# Fitting an antibody to a RelE/ParE family toxin

A glutamate projects from a helix of the target, its charge set among tyrosine, leucine, isoleucine and methionine. The target is a type II toxin-antitoxin system RelE/ParE family toxin from Methylocystaceae, and the binder is an antibody Fv. Both the structures and the effects of each replacement come from computation, not measurement.

Target: MRQLVYSGAARRSRGELLEYLTIEMGAEALARPIVSRIEEQCSKLAEPPTILGRPCDDLSPGLRSFPFRGYATFMRYRETTLEIVNILHSRRGPDAIMSANEH

Starting design: VH: QVQLVQSGAEVKKPGSSVKVSCKASGYTFTGSFASWVRQAPGQGLEYLGYINSMFDLINYNDKFKGRVTITADKSTSTAYMELSSLRSEDTAVYYCAQHGDPGGGKGLEVWGQGTMVTVSS VL: DVVMTQSPLSLPVTLGQPASISCRSSQSRSDKEANLSFYWFQQRPGQSPRRLIYKASTRDSGVPDRFSGSGSGTDFTLKISRVEAEDVGVYYCMQKVNGQGTFGQGTKLEIK

Structure prediction before any mutation:
Amino acid sequence: MRQLVYSGAARRSRGELLEYLTIEMGAEALARPIVSRIEEQCSKLAEPPTILGRPCDDLSPGLRSFPFRGYATFMRYRETTLEIVNILHSRRGPDAIMSANEH
Amino acid sequence: QVQLVQSGAEVKKPGSSVKVSCKASGYTFTGSFASWVRQAPGQGLEYLGYINSMFDLINYNDKFKGRVTITADKSTSTAYMELSSLRSEDTAVYYCAQHGDPGGGKGLEVWGQGTMVTVSS
Amino acid sequence: DVVMTQSPLSLPVTLGQPASISCRSSQSRSDKEANLSFYWFQQRPGQSPRRLIYKASTRDSGVPDRFSGSGSGTDFTLKISRVEAEDVGVYYCMQKVNGQGTFGQGTKLEIK
């Protein structure tokens, strides 16, 4: 079982999603469970010893993606860790993925 | 450029139902939040509810409980609002409004032209 | 039940003078949640509503900078620094609380 690690970009994207849903639903209490389901999916990606998701080596070496409810988790499998590189709305372009990772 | 185009005006009898459509065109993805708002002649705005088909979220104004149904068709970028058991006080202009996507503008950013629904015998 | 109370309901203003519209929410909330879900709309005669302000104080693109929103918690204000003829219409505040949207009664702005 790999240890789950969120990049700075992934933490920012998660915070932006929580804010967006809070605004649209009118309460953080309504938004938080939705974000929690995405976080639970990230944890499930780290559980099996196998590697999951679609290869995205054209974007960055070793990068993989896994779709969940209109969002995609971008990640890298390491021997003992799974790095969540970003969590983006599936309609965003590849440049947003890479720009977010530079800081 | 985002545009919301609604179906045409309707005249209905009391007790019947009406279904208003709202088609989005341009870049803005209609799979985010879409809301419905109405305005009776000479009156203020009244919120009916929203849908987000990406997260399977639907919420209705409790005032209309059991009479309003909001749906969406992602393949045609069209949202629908159906109001049943129509009464004369349901005579109003019905608006759809689209919420911005994540990272863009926020709720009720773009509005349709409105659909007049008249309920009379 | 959330009630949004606007004041005044009728606002005659001389061209070029400032205007101020108040909106009070009956729902007490943290400032952050209250502001995130608070909006101002303009409806010109014969037109669909137009969003002016979101997140209590952020102007939409294309909205003149003479419009400003402020406030937090339960008390919010829309100000127009210099009223122009095109500003005639009805102004609505709106807040979303627990999935429910509520509009104020509207403030009719007229040129006197």

Numbering is sequential along each chain. Binder residues are marked VH or VL, and unmarked residues belong to the target.

At the start, VH H99 hydrogen-bonds to that glutamate, E24, while VH F33 lies against Y20, L21, E24 and M25. CDR-H2 reaches a neighboring patch that includes R69, Y71 and H89. Each trial modifies the incumbent, the best design so far, and is compared with it.

## Around the target helix and R91

Trial 1. What happens when VH P102Y is paired with VL K96L?

Result: The pair is predicted to be neutral, so the incumbent stays. In CDR-H3, the proline rests on Y20 and H89. Tyrosine keeps Y20, exchanges H89 for Y71 and R92, and hydrogen-bonds to Y71, while the VH G31 backbone picks up H89. In CDR-L3, leucine gives up lysine's hydrogen bond to the E24 backbone but lies against E24, M25 and G26. Gains and losses may cancel.

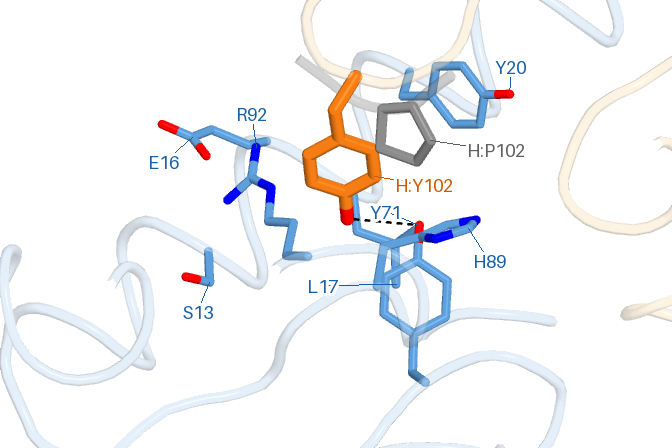
VH P102Y near Y20, Y71, H89 and R92, with the old side chain gray, the new one orange and target residues blue. These views use one predicted model apiece and draw its polar contacts as dashes; a bond that most other predictions lack is treated as absent in the text.

Trial 2. How do two glutamates, VH Y27E and VH P102E, fare?

Result: Predicted binding is about the same, and neither is kept. CDR-H1 loses only a glancing contact between VH Y27 and R91. VH E102 still meets Y20, but leaves H89 and sits near the like-charged E16. The proline's position appears tolerant of quite different side chains.

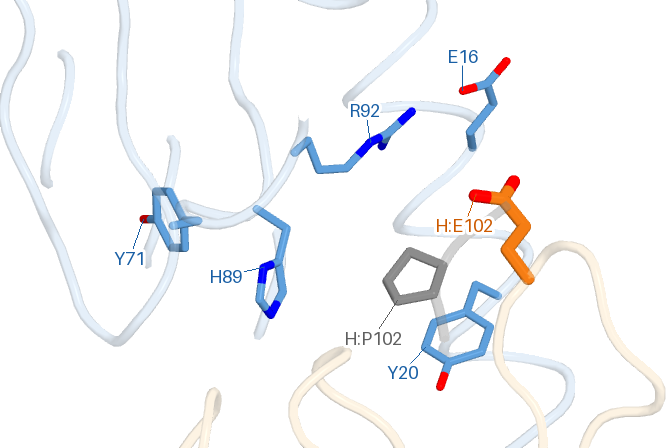
VH P102E with target E16, Y20 and H89.

Trial 3. What follows from VH F29D with VL L36I?

Result: Together they are expected to reduce affinity and are dropped. In the incumbent, VH F29 of CDR-H1 leans on R91, and VL L36 of CDR-L1 covers E19 and I23. The variant cannot be placed reliably, so its contacts are unknown. Losing the aromatic ring or moving the leucine's branch point could be responsible.

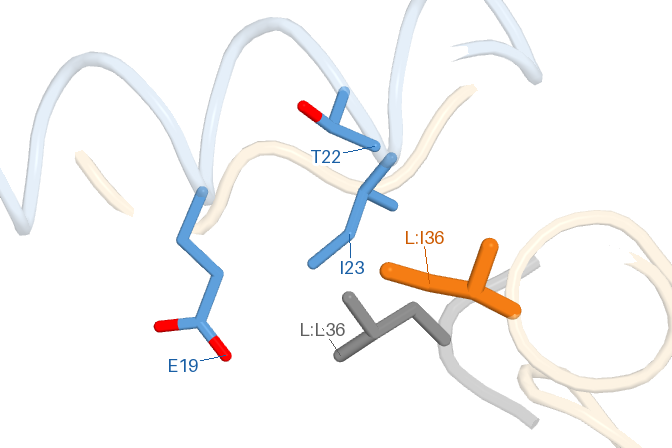
VL L36I beside target E19, T22 and I23.

## The light chain and the backbone near G26

Trial 4. What does VL R29S do on its own?

Result: Affinity is expected to change little, and the incumbent stands. This CDR-L1 arginine hydrogen-bonds to the backbone of G26, in the loop after the helix, whereas serine makes no lasting contact. The bond seems to contribute little, perhaps because water can substitute for it.

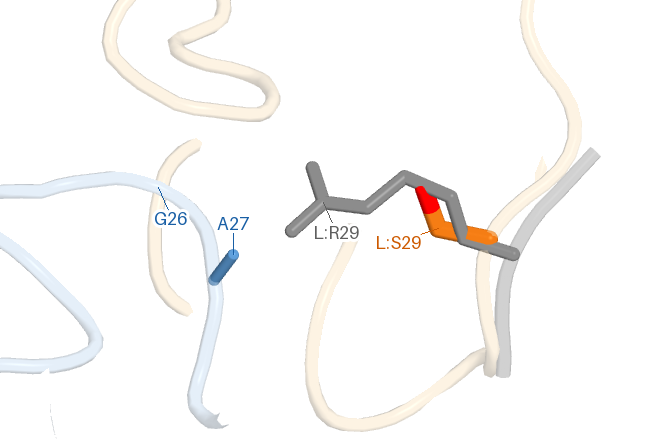
VL R29S near target G26 and A27.

Trial 5. How does VL R29Q compare?

Result: It is also predicted to be neutral and is not retained. Glutamine only grazes G26. Elsewhere, VL S37 gains a hydrogen bond to the I23 backbone, while VH P102 leaves Y20 and VH K106 leaves I23. Both replacements at this position suggest that the arginine is dispensable.

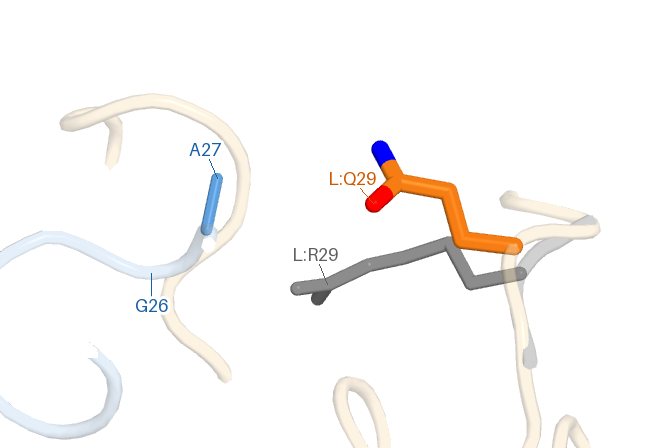
VL R29Q near target G26 and A27.

Trial 6. What is the effect of VH F29Q with VL K96R?

Result: Predicted binding is far weaker, so the incumbent remains. Glutamine removes the ring from R91, and arginine puts a bulkier group where lysine bonds to the E24 backbone. No dependable arrangement of the complex emerges, and the penalty cannot be assigned to either replacement.

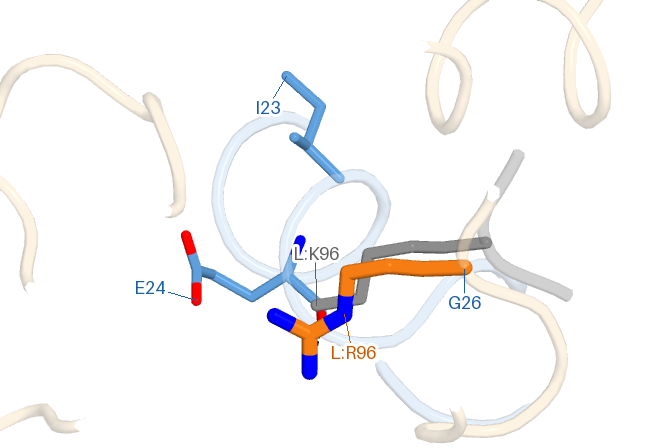
VL K96R with target I23, E24 and G26.

Trial 7. What about VH F29E with VL N98I?

Result: The calculation disfavors the pair, which is discarded. VL N98, in CDR-L3, bonds to G26 backbone to backbone. Isoleucine could in principle do so too, but the variant's placement is too uncertain to tell. Every trial replacing VH F29 fares worse, hinting that its ring matters for contact or loop shape, although each includes a second replacement.

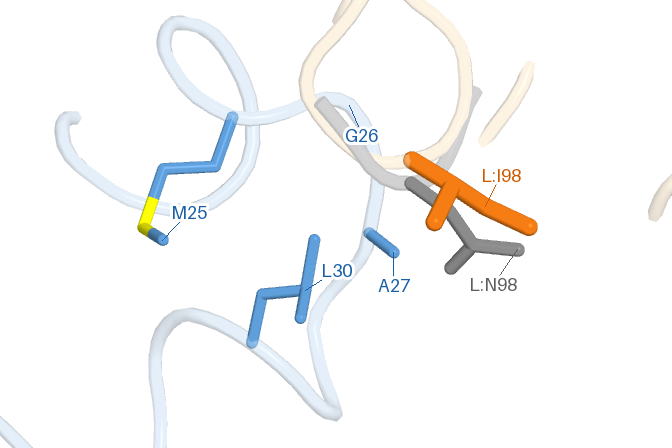
VL N98I near target M25, G26, A27 and L30.

## The heavy chain against Y20 and E24

Trial 8. What does VH H99S do?

Result: It is predicted to improve binding and enters the incumbent. The CDR-H3 histidine presses against E24 and hydrogen-bonds to it, whereas serine hardly reaches it. The VH G31 backbone gains a bond to Y20, while VH P102 loses Y20 and VH K106 loses I23. A smaller residue may let the loops resettle, but the contacts do not clearly explain the gain.

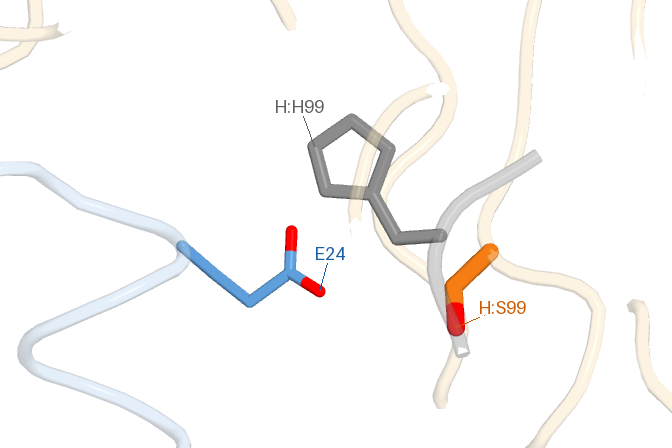
VH H99S beside target E24.

Trial 9. How does the design respond to VH F33V with VL L36Y?

Result: The pair is predicted to impair binding severely and is rejected. VH F33, in CDR-H1, spans Y20, L21, E24 and M25, a surface probably too broad for valine. Tyrosine may also crowd the leucine's place on E19 and I23. With no trustworthy model of the bound variant, either explanation remains possible.

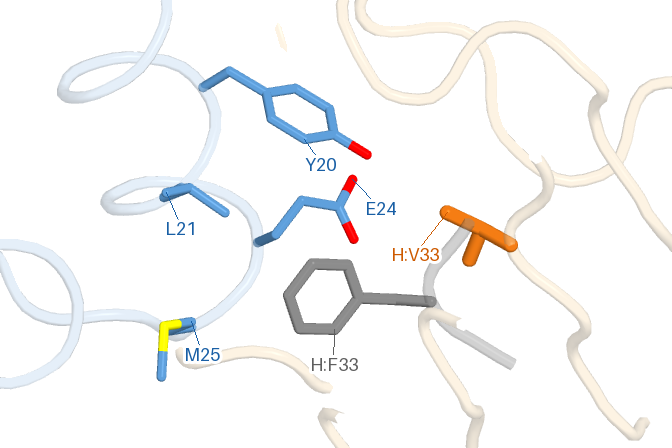
VH F33V with target Y20, L21, E24 and M25.

Trial 10. What comes of VH S32D?

Result: Predicted binding is stronger, and the aspartate is carried forward. The CDR-H1 serine only brushes Y20, but aspartate settles against it and hydrogen-bonds to both Y20 and H89. Its longer reach and acceptor oxygens plausibly suit these polar rings. VH T30 also meets H89, and VH F55 moves from L21 to R37 and I38, while the VH G31 bond to Y20 disappears.

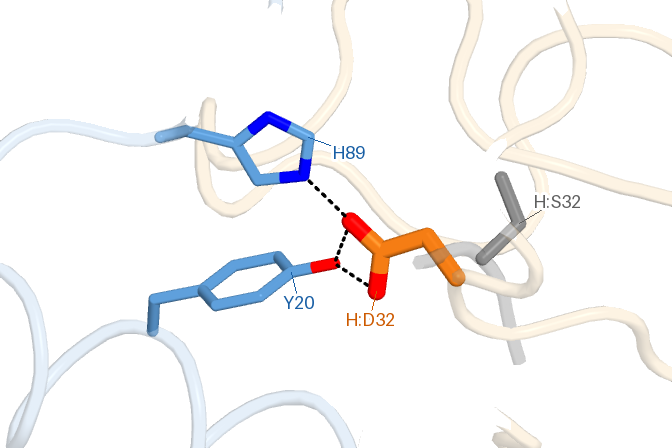
VH S32D with target Y20 and H89.

Trial 11. What does VH F33R do alone?

Result: It is expected to reduce affinity sharply, so phenylalanine stays. Broad coverage of the helix shrinks to a faint touch on Y20. VH D32 also loses Y20, and VH T30 loses H89. New bonds from VH N52 to Y20 and E24, and contact between VH F55 and L17, do not compensate. This largely nonpolar patch appears to need a ring more than a countercharge for E24.

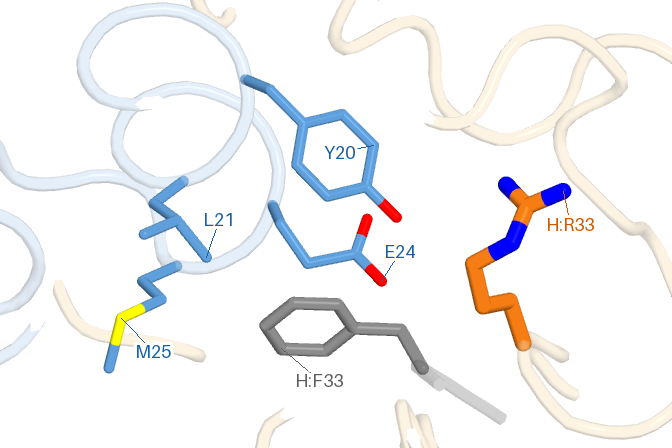
VH F33R with target Y20, L21, E24 and M25.

## CDR-H2 and the R69 loop

Trial 12. What happens with VH M54D and VH I58L?

Result: The pair is predicted to be beneficial, and both join the incumbent. Methionine lies across R69, G70, Y71 and H89, whereas aspartate keeps only the contact and backbone hydrogen bond with R69. Neither residue at VH position 58 holds the target, and VH T30 and VH D32 lose contacts with H89. A negative charge near R69 might help, but no salt bridge appears from the new aspartate, and neither replacement can be credited alone.

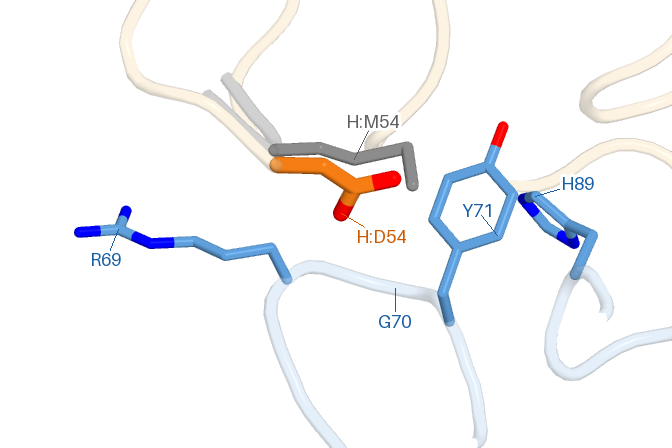
VH M54D near target R69, G70, Y71 and H89.

## CDR-H3 and the light chain along the helix

Trial 13. What is the effect of VH K106G?

Result: Predicted binding is essentially unchanged, and the incumbent keeps its lysine. In the current model, this CDR-H3 side chain again rests on I23, while glycine merely skims I23 and E24. That packing seems to be worth little.

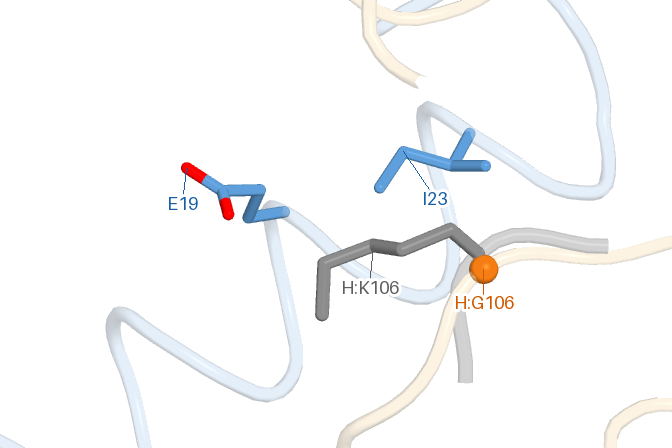
VH K106G near target E19 and I23.

Trial 14. What if VH K106G is combined with VH S99H?

Result: The combination is favored by the calculation and becomes the incumbent. Histidine restores the hydrogen bond to E24 that serine lacks, and glycine lightly touches Y20 and E24. The binder shifts: VH D32 moves from Y20 to H89, the VH G100 backbone bonds to Y20, and VH D56 loses its salt bridge with R69.

Because glycine alone is neutral, histidine appears to help here, although removing it helps in trial 8. Its value probably depends on its surroundings, whether the flexible glycine or the replacements adopted in between.

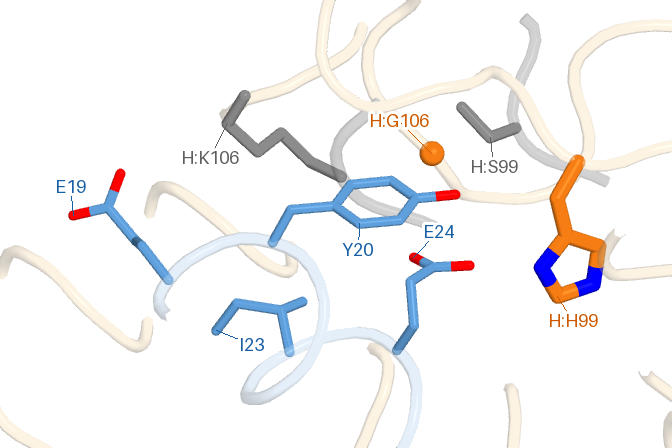
VH S99H and VH K106G with target E19, Y20, I23 and E24.

Trial 15. How do VL K32R and VL T58N fare?

Result: The calculation shows no clear preference, and neither is adopted. In CDR-L1, arginine preserves lysine's salt bridge with E19, suggesting that either positive group serves. VL position 58, in CDR-L2, has no persistent target contact before or after.

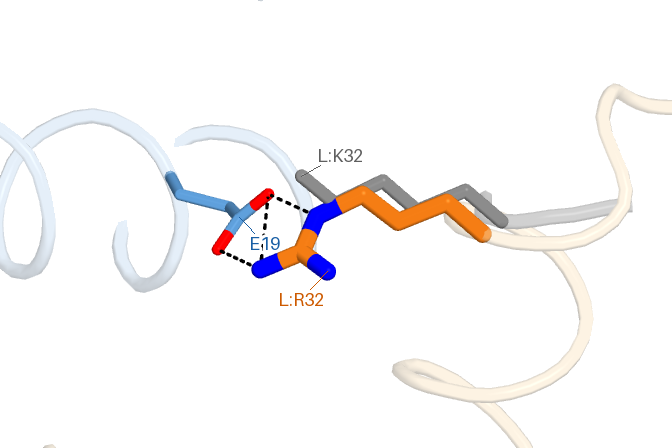
VL K32R beside target E19.

## The whole interface

The best design is the incumbent from trial 14, with far stronger predicted binding than the start and a confidently modelled interface. It carries VH S32D, VH M54D, VH I58L and VH K106G, with VH H99 restored.

Final design: VH: QVQLVQSGAEVKKPGSSVKVSCKASGYTFTGDFASWVRQAPGQGLEYLGYINSDFDLLNYNDKFKGRVTITADKSTSTAYMELSSLRSEDTAVYYCAQHGDPGGGGGLEVWGQGTMVTVSS VL: DVVMTQSPLSLPVTLGQPASISCRSSQSRSDKEANLSFYWFQQRPGQSPRRLIYKASTRDSGVPDRFSGSGSGTDFTLKISRVEAEDVGVYYCMQKVNGQGTFGQGTKLEIK

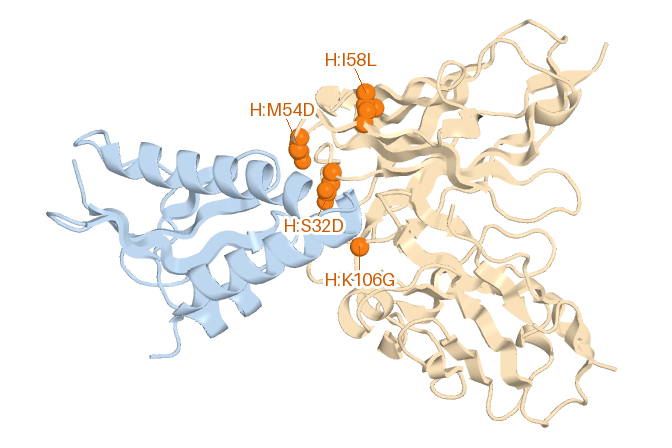
The final complex, with the target pale blue, the binder pale orange and side chains that differ from the start as orange spheres.

The predictions favor an aromatic ring at VH 33, covering Y20, L21, E24 and M25, beside an aspartate at VH 32 that can hydrogen-bond to Y20 or H89. Histidine at VH 99 is favored as a partner for E24 in the final setting, with glycine at VH 106. In CDR-H2, VH D54 and VH L58 are favored as a pair, while the nonpolar VH F55 and VH L57 cover the I34 and M25 regions.

Complementary charges surround this core in the model. VH D101 pairs with R91 and R92, VH E109 with R91, VL K32 with E19 and VL K96 with E24, though no trial isolates their worth. VL 29 and VH 102 appear permissive. The predictions argue most clearly against arginine in place of VH F33. More tentatively, since the evidence comes from paired replacements, they argue against shrinking that ring, altering VL L36 or making VH F29 polar.